User: The target is a leucine-rich repeat domain-containing protein from Aphanizomenonaceae, possibly just one domain of it, and the binder is a nanobody.

Target sequence: MKLSVVATTIFTLTLGFYTPKVTAAPIKTPKTFTEWCQQKASLPQETRRTVEALLNVAETQNCSQANQTLTNLTFLDLGGNKISDIKPLSNLTKLTTLYLG

Starting nanobody: EVQLQASGGGLVQAGGSLRLSCAASGRTSSIKIMAWFRQAPGKEREFVTAIRLGSGFTSYTDSVKGRFTISRDNAKNTVYLEMNSLKPEDTAVYYCATPRGRFRAFTGTDDGKTYWGQGTQVTVSS

Predicted starting complex, target first:
Amino acid sequence: MKLSVVATTIFTLTLGFYTPKVTAAPIKTPKTFTEWCQQKASLPQETRRTVEALLNVAETQNCSQANQTLTNLTFLDLGGNKISDIKPLSNLTKLTTLYLG
Amino acid sequence: EVQLQASGGGLVQAGGSLRLSCAASGRTSSIKIMAWFRQAPGKEREFVTAIRLGSGFTSYTDSVKGRFTISRDNAKNTVYLEMNSLKPEDTAVYYCATPRGRFRAFTGTDDGKTYWGQGTQVTVSS
Repeated sequence: MKLSVVATTIFTLTLGFYTPKVTAAPIKTPKTFTEWCQQKASLPQETRRTVEALLNVAETQNCSQANQTLTNLTFLDLGGNKISDIKPLSNLTKLTTLYLG
Repeated sequence: EVQLQASGGGLVQAGGSLRLSCAASGRTSSIKIMAWFRQAPGKEREFVTAIRLGSGFTSYTDSVKGRFTISRDNAKNTVYLEMNSLKPEDTAVYYCATPRGRFRAFTGTDDGKTYWGQGTQVTVSS
């Protein structure tokens, strides 16, 4: 009688629970800072640290506004931020100089 | 309110040397990074070199590595650019720069987020 309820409960009840199906197709790697920024809460700590540092440089928490500012930079100093993952900078193609110190 | 004054440019033959100076005045305690940019006619202003004033860490664009040396004299609030083995391709107006306030980045243009010095002309004849 309640078969549909059980199936629905399994897929919706546990936000941290993984389904038994192999439905975790590779998440497409973010290509722009906007995309990295929009999924910030789900990133590993090292990656999230880099995104937060970049938001501070851009002086905004708005992902699109930050991306617009960051894509125009030719020089960037991220020293003092314990940066170890630079993947979020991958679309900043005008950068010629980066300090990570 | 930071003022930067660049000097030391001139005309020199290829293979020669020049030393540029950039003296900072005003609220100089806020200056953490000093940079040199250059602009050749018809080209965008491009990064040449920078120094972090606290650590002395330096960075150079590839075309000047081994020929140019940036240094600092923190007591005089001055940075220097020693240019050796000059080539005609080094001909440009040279600008010193530091980011305003807490902004630690450059676009390389006049974007209101950078204190720029007046330029000093370097001309390298063949």

How does this design sit on the target?

Reply: All structures and binding effects here are computed, with none tested by experiment. Numbering is sequential along each chain, not by an antibody scheme.

The nanobody's CDR3 runs along a target strand, where Arg104 and Phe106 make backbone hydrogen bonds to target Asp77, Thr74 and Phe75. Binder Ile33, Phe47, Ala50 and Phe106 surround target Phe75, while Arg52 and Arg104 form salt bridges with target Asp77. Binder Arg52 and Phe57, in CDR2, rest on target Tyr99. This design is the first reference, and any variant that beats the reference replaces it.

User: What does p.Ile33Lys/p.Ala50Val/p.Phe106Trp/p.Lys113Thr do to the nanobody?

Reply: It is predicted to bind much worse, with no reliable pose. Three of the replaced residues touch target Phe75, so added charge and bulk may disrupt that nonpolar cluster, though no single swap can be blamed.

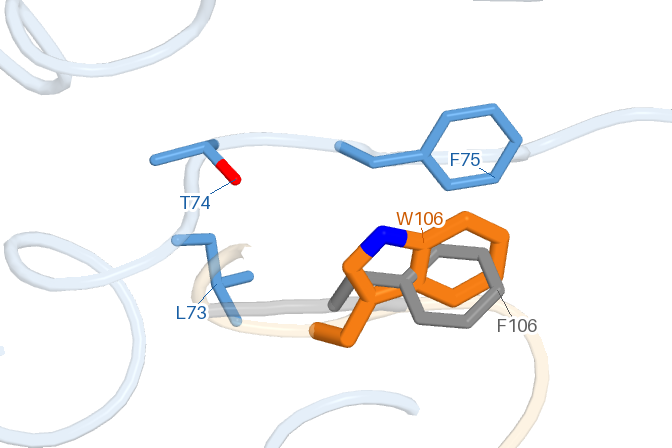
Binder p.Phe106Trp near target Leu73, Thr74 and Phe75, with the old side chain gray, the new one orange and target residues blue. These views use one predicted model apiece and draw its polar contacts as dashes; only those that persist from model to model count as bonds in the text.

User: And p.Ser59Ala/p.Phe106Met?

Reply: Predicted binding is reduced. Binder Ser59 only grazes target Thr97, whereas Phe106 lies against target Phe75. Flexible methionine may fit less well in this setting, but the new pose is too uncertain to tell.

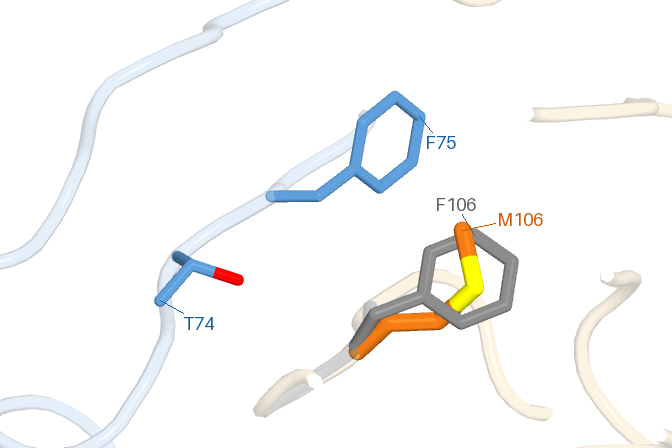
Binder p.Phe106Met beside target Thr74 and Phe75.

User: What about p.Phe106Ile/p.Thr109Ser?

Reply: The predicted effect is negative. Binder Thr109 has no lasting target contact, which points tentatively to the change against target Phe75. No dependable pose is available to check that.

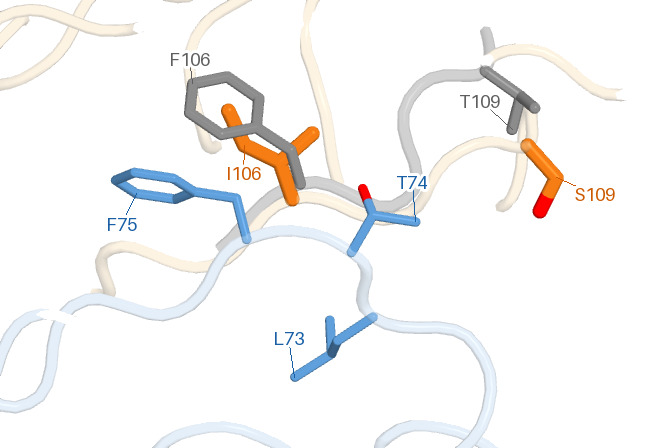
Binder p.Phe106Ile/p.Thr109Ser with target Leu73, Thr74 and Phe75.

User: How does p.Arg52Leu/p.Arg102Gly fare?

Reply: It is predicted to weaken binding sharply, and its placement is unresolved. Leucine cannot keep binder Arg52's salt bridge to target Asp77. Binder Arg102 merely brushes target Glu59, but glycine could loosen CDR3, so either swap may contribute.

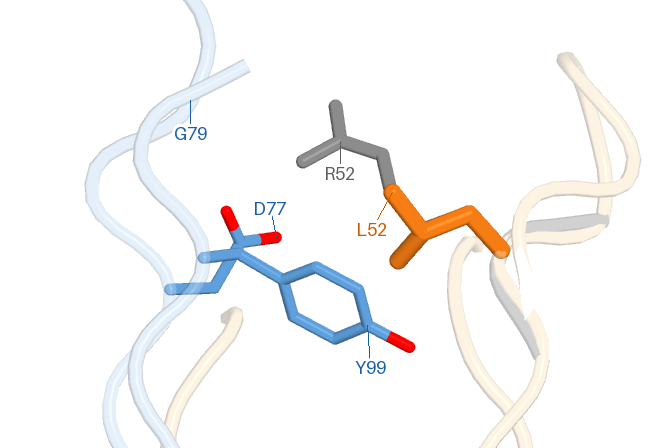
Binder p.Arg52Leu overlaid on the reference pose, with target Asp77, Gly79 and Tyr99.

User: Next is p.Phe106Trp/p.Thr107Ser.

Reply: This variant is predicted to bind worse. It puts a larger ring where the binder meets target Phe75 and removes a methyl group where it meets target Asn72. Without a trustworthy pose, crowding and lost packing are both guesses.

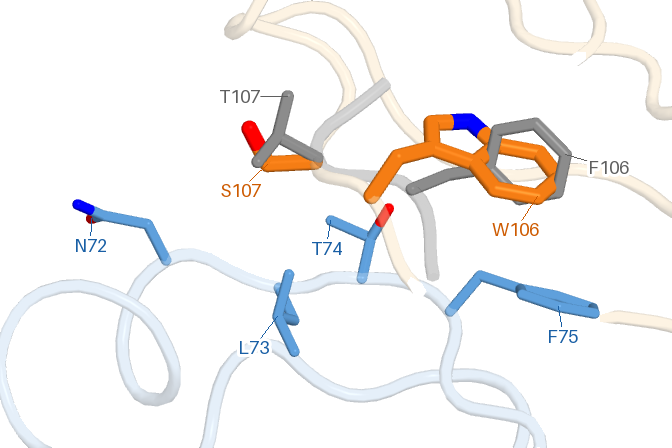
Binder p.Phe106Trp/p.Thr107Ser along target Asn72 to Phe75.

User: What happens with p.Phe103Leu/p.Thr107Val?

Reply: Predicted binding is reduced, with no convincing pose. Binder Phe103 rests on target Val57, and leucine offers less surface. Valine keeps Thr107's shape but drops its hydroxyl, which may be unhelpful beside polar target Asn72.

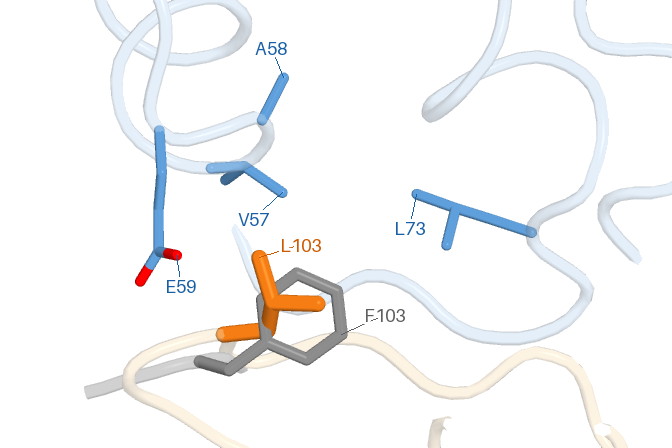
Binder p.Phe103Leu near target Val57, Glu59 and Leu73.

User: And p.Phe103Arg/p.Thr107Asn?

Reply: The pair is predicted to strengthen binding and becomes the reference. Binder Arg103 trades packing on target Val57 for a salt bridge with target Glu59. Binder Asn107 keeps the contact with target Asn72 and adds Leu73. Either gain could be responsible.

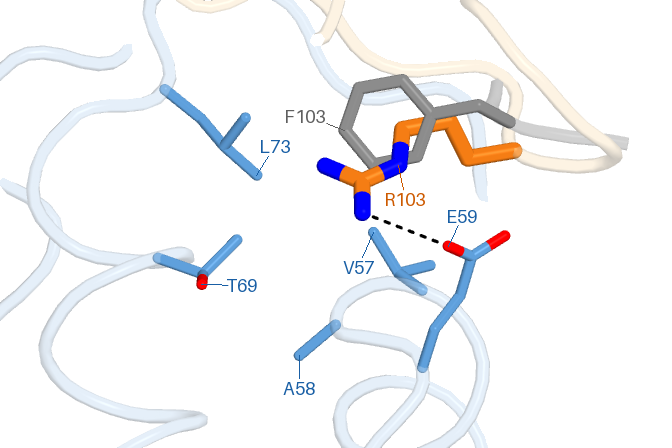
Binder p.Phe103Arg among target Val57, Glu59, Thr69 and Leu73.

User: From there, what does p.Ile33Tyr/p.Phe106Asn do?

Reply: The predicted effect is strongly negative, and no clear pose emerges. Both original residues pack against target Phe75. Tyrosine may crowd that ring, while small, polar asparagine probably covers it poorly.

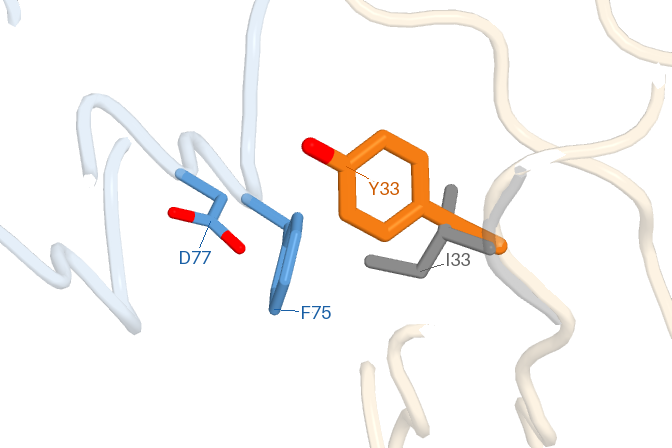
Binder p.Ile33Tyr overlaid on the reference pose, with target Phe75 and Asp77.

User: How about p.Asn107Gln/p.Thr114Gln?

Reply: Predicted binding is improved, and both swaps carry forward. Binder Gln107 touches the same target residues as before, Asn72 and Leu73, and position 114 still has no steady contact. The contacts do not explain the gain.

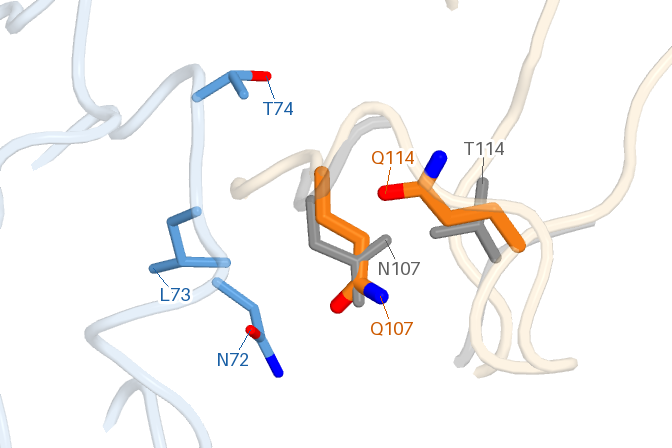
Binder p.Asn107Gln/p.Thr114Gln with target Asn72, Leu73 and Thr74.

User: What comes of p.Ala105Gly/p.Phe106Ser?

Reply: It is predicted to bind far worse and has no dependable pose. Binder Ala105 sits against target Leu73 and Leu76, and Phe106 against target Phe75. Shrinking both removes nonpolar surface, and glycine may also loosen the paired backbone.

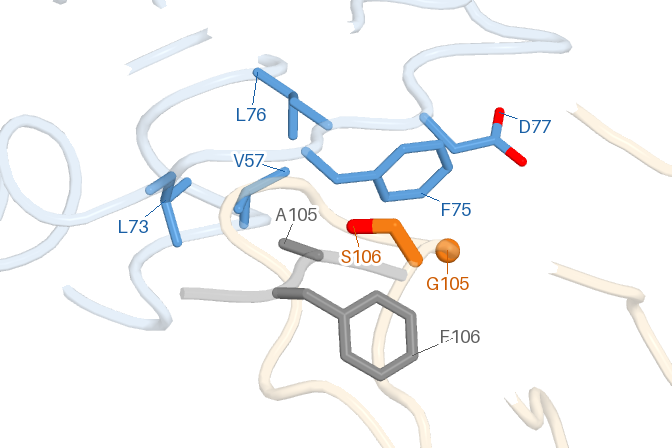
Binder p.Ala105Gly/p.Phe106Ser overlaid on the reference pose, with target Leu73, Phe75 and Leu76.

User: And p.Arg102Met/p.Ala105Glu/p.Phe106Leu/p.Gly108Arg?

Reply: Predicted binding is greatly reduced. Glutamate brings a charge to where binder Ala105 meets two target leucines, and arginine adds bulk where Gly108 skims target Asn72 and Thr74. Both are plausible problems, but four swaps and an uncertain pose leave the cause open.

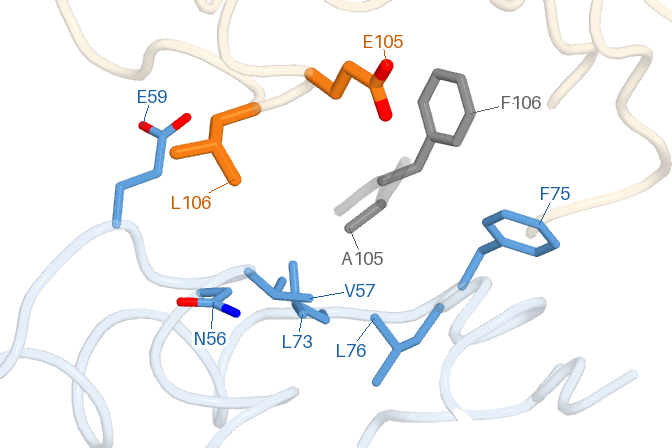
Binder p.Ala105Glu/p.Phe106Leu overlaid on the reference pose, with target Val57, Leu73, Phe75 and Leu76.

User: What about p.Arg104Gly/p.Gln107Tyr?

Reply: This is predicted to weaken binding. Binder Gly104 keeps the backbone bond to target Asp77 but loses arginine's packing, salt bridge and hydrogen bond to target Gly79. Binder Ala105 also loses touch with target Leu73. Tyr107 reaches target Thr69 and Arg103 engages target Asn56, apparently without making up the difference.

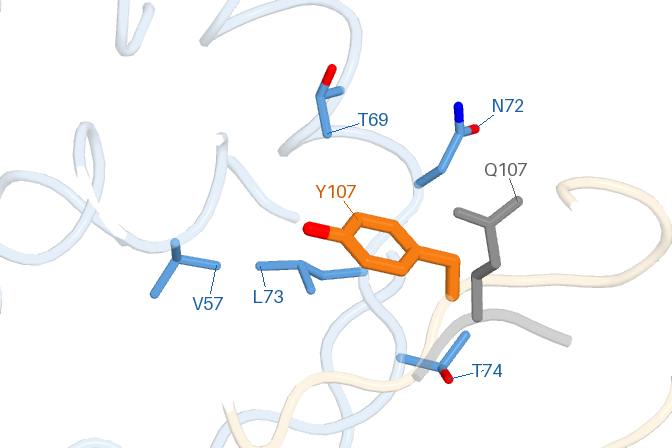
Binder p.Gln107Tyr near target Thr69, Asn72 and Leu73.

User: How does p.Ser59Gly/p.Thr109Ser compare?

Reply: The predicted effect is positive, making this the reference. Binder Ser59 had come to rest on target Phe75, which glycine only grazes, and position 109 still makes no steady contact. However, binder Arg52 now packs on target Asp77, and Phe57 on target Thr97. Removing a side chain may let CDR2 settle closer, though the swaps are not tested separately.

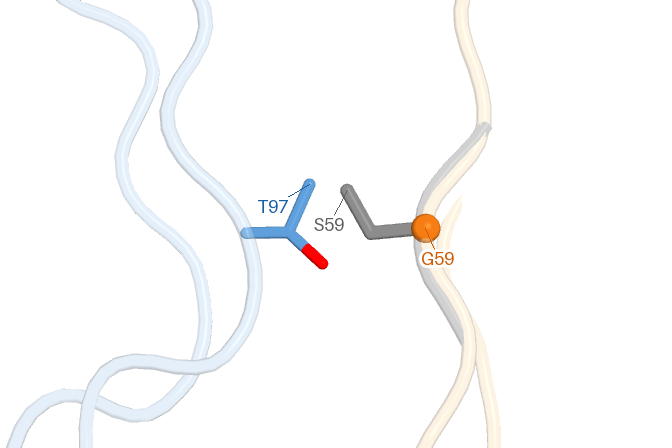
Binder p.Ser59Gly near target Thr97, with the old binder overlaid on the new pose.

User: Next is p.Arg52Trp/p.Phe57Asn/p.Phe106Met/p.Ser109Asp.

Reply: It is predicted to bind much worse, and the pose shifts. Binder Trp52 gains target Phe75 but replaces the salt bridge to target Asp77 with a hydrogen bond. Binder Asn57 keeps only target Tyr99, losing Thr97 and Leu98, while Met106 preserves the old contacts. Binder Arg103 also loses the hydrogen bond it now makes to target Val57's backbone in the reference. These losses may add up.

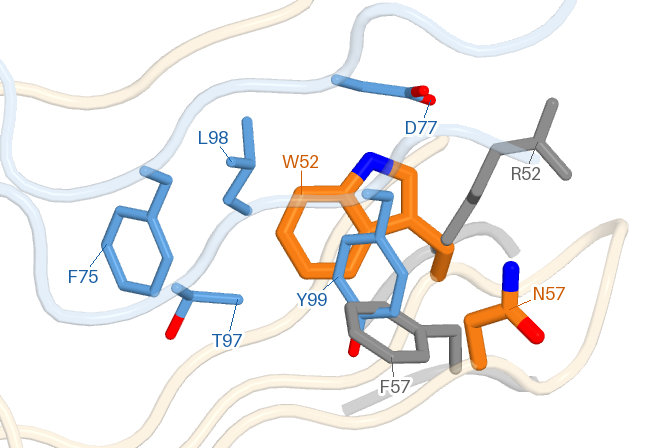
Binder p.Arg52Trp/p.Phe57Asn with target Phe75, Asp77 and Thr97 to Tyr99.

User: And p.Ser55Val/p.Arg103Phe?

Reply: Predicted binding is sharply reduced. Binder Val55 packs on target Tyr99, which serine hardly reaches, and Phe103 lies against target Val57 in place of arginine's hydrogen bond. Losing that bond may matter, but the contacts hardly explain so large a drop.

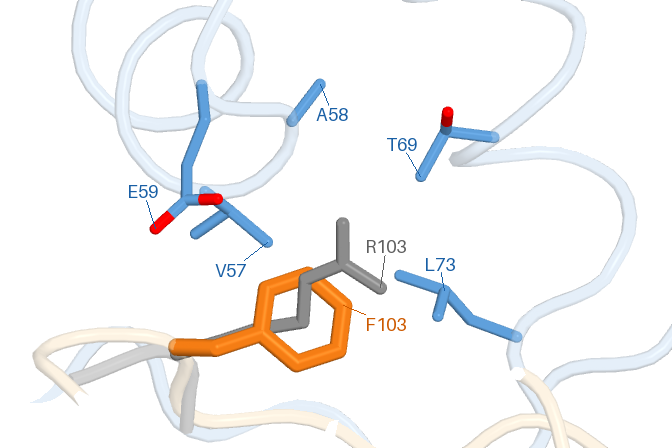
Binder p.Arg103Phe near target Val57, Glu59, Thr69 and Leu73.

User: What does p.Arg52Leu/p.Arg103Phe do?

Reply: The predicted effect is strongly negative. Binder Leu52 adds packing on target Phe75 but gives up the salt bridge to target Asp77. Binder Phe103 lies on target Thr69 and Leu73, away from Val57. Here the added packing seems not to repay two lost polar interactions.

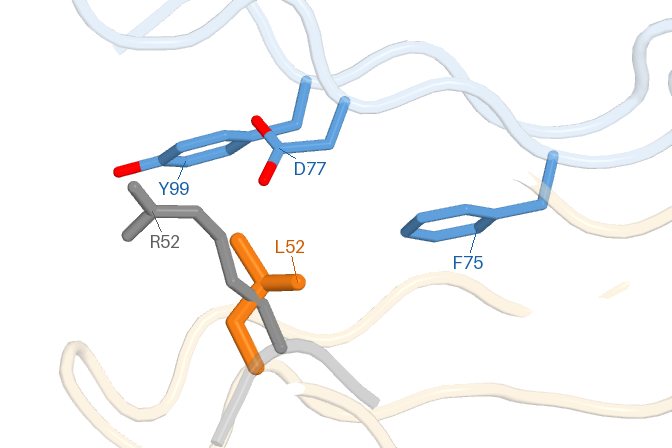
Binder p.Arg52Leu with target Phe75, Asp77 and Tyr99.

User: What about p.Arg52Leu/p.Ser55Val/p.Arg103Phe/p.Phe106Ile?

Reply: This variant is predicted to bind better and becomes the reference. Binder Leu52 and Val55 both pack on target Tyr99, and Phe103 now touches target Val57, Thr69 and Leu73 together. Binder Ile106 retains the backbone bonds and the contact with target Phe75, while Ser109's backbone gains a hydrogen bond to target Asn72.

Each of these swaps appears earlier in a variant with reduced predicted binding, so their value seems to depend on context. Smaller Ile106 may let the other nonpolar groups seat together, but no variant isolates it.

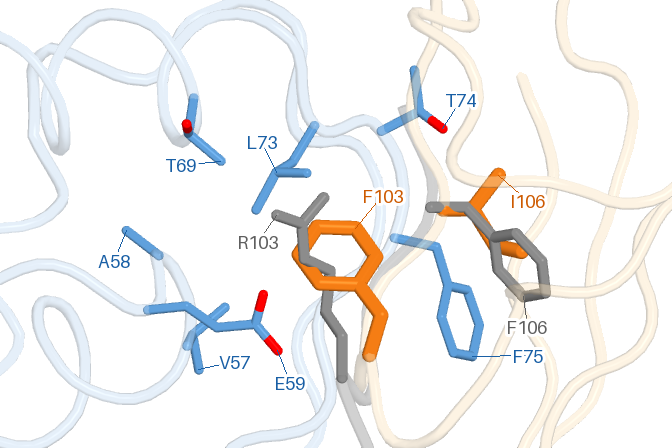
Binder p.Arg103Phe/p.Phe106Ile with target Val57, Thr69, Leu73 and Phe75.

User: And p.Leu52Tyr/p.Phe103Trp?

Reply: It is predicted to weaken binding greatly, leaving no reliable pose. Binder Leu52 fits against target Phe75, Asp77 and Tyr99, and Phe103 against target Val57, Thr69 and Leu73. The larger rings may overfill either site.

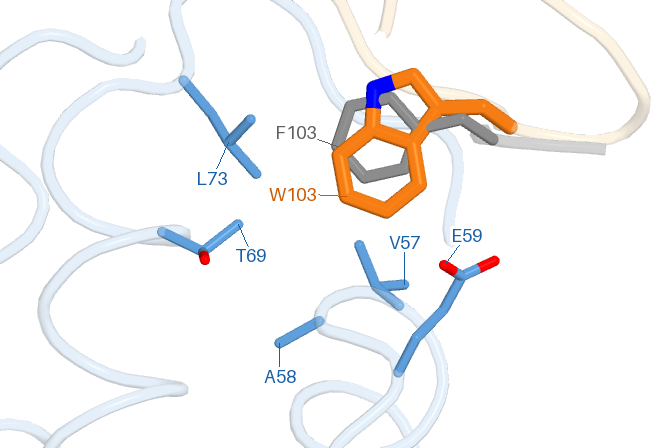
Binder p.Leu52Tyr/p.Phe103Trp, showing position 103 near target Val57, Thr69 and Leu73.

User: Which design is best overall?

Reply: The reference containing Leu52 and Ile106 is predicted to bind far better than the start, with a confidently modeled interface. It carries p.Arg52Leu/p.Ser55Val/p.Ser59Gly/p.Phe106Ile/p.Thr107Gln/p.Thr109Ser/p.Thr114Gln, and position 103 is phenylalanine again.

Final nanobody: EVQLQASGGGLVQAGGSLRLSCAASGRTSSIKIMAWFRQAPGKEREFVTAILLGVGFTGYTDSVKGRFTISRDNAKNTVYLEMNSLKPEDTAVYYCATPRGRFRAIQGSDDGKQYWGQGTQVTVSS

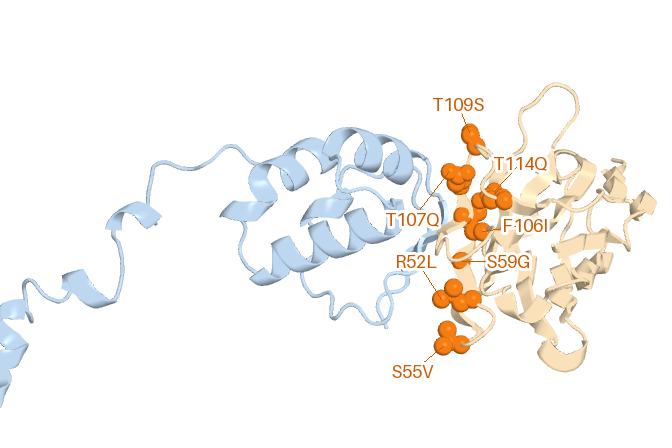
The final complex, with the target pale blue, the binder pale orange and side chains that differ from the start as orange spheres.

User: So what does this target want from a binder?

Reply: The predictions favor a CDR3 backbone that pairs with the target's strand, through binder positions 104 and 106 to target Asp77, Thr74 and Phe75, with Gly108 and Ser109 bonding to target Asn72. They favor arginine at 104 against target Asp77 and a small nonpolar residue at 105 against target Leu73 and Leu76.

Target Phe75 appears to want close nonpolar cover, supplied by binder Ile33, Phe47, Ala50, Leu52 and Ile106. Binder Phe57 spans target Thr97 to Tyr99, with Val55 alongside. Positions 52 and 103 can work as arginines making polar contacts, or as leucine and phenylalanine when Val55 and Ile106 accompany them.

The predictions disfavor variants that put charged, small polar or oversized side chains at binder positions 33, 105 and 106, strip Arg104 or Phe57, or bring larger rings to 52 and 103. Since every variant combines swaps, these preferences apply to combinations, and adopting only part of the final nonpolar set can be much worse than adopting none.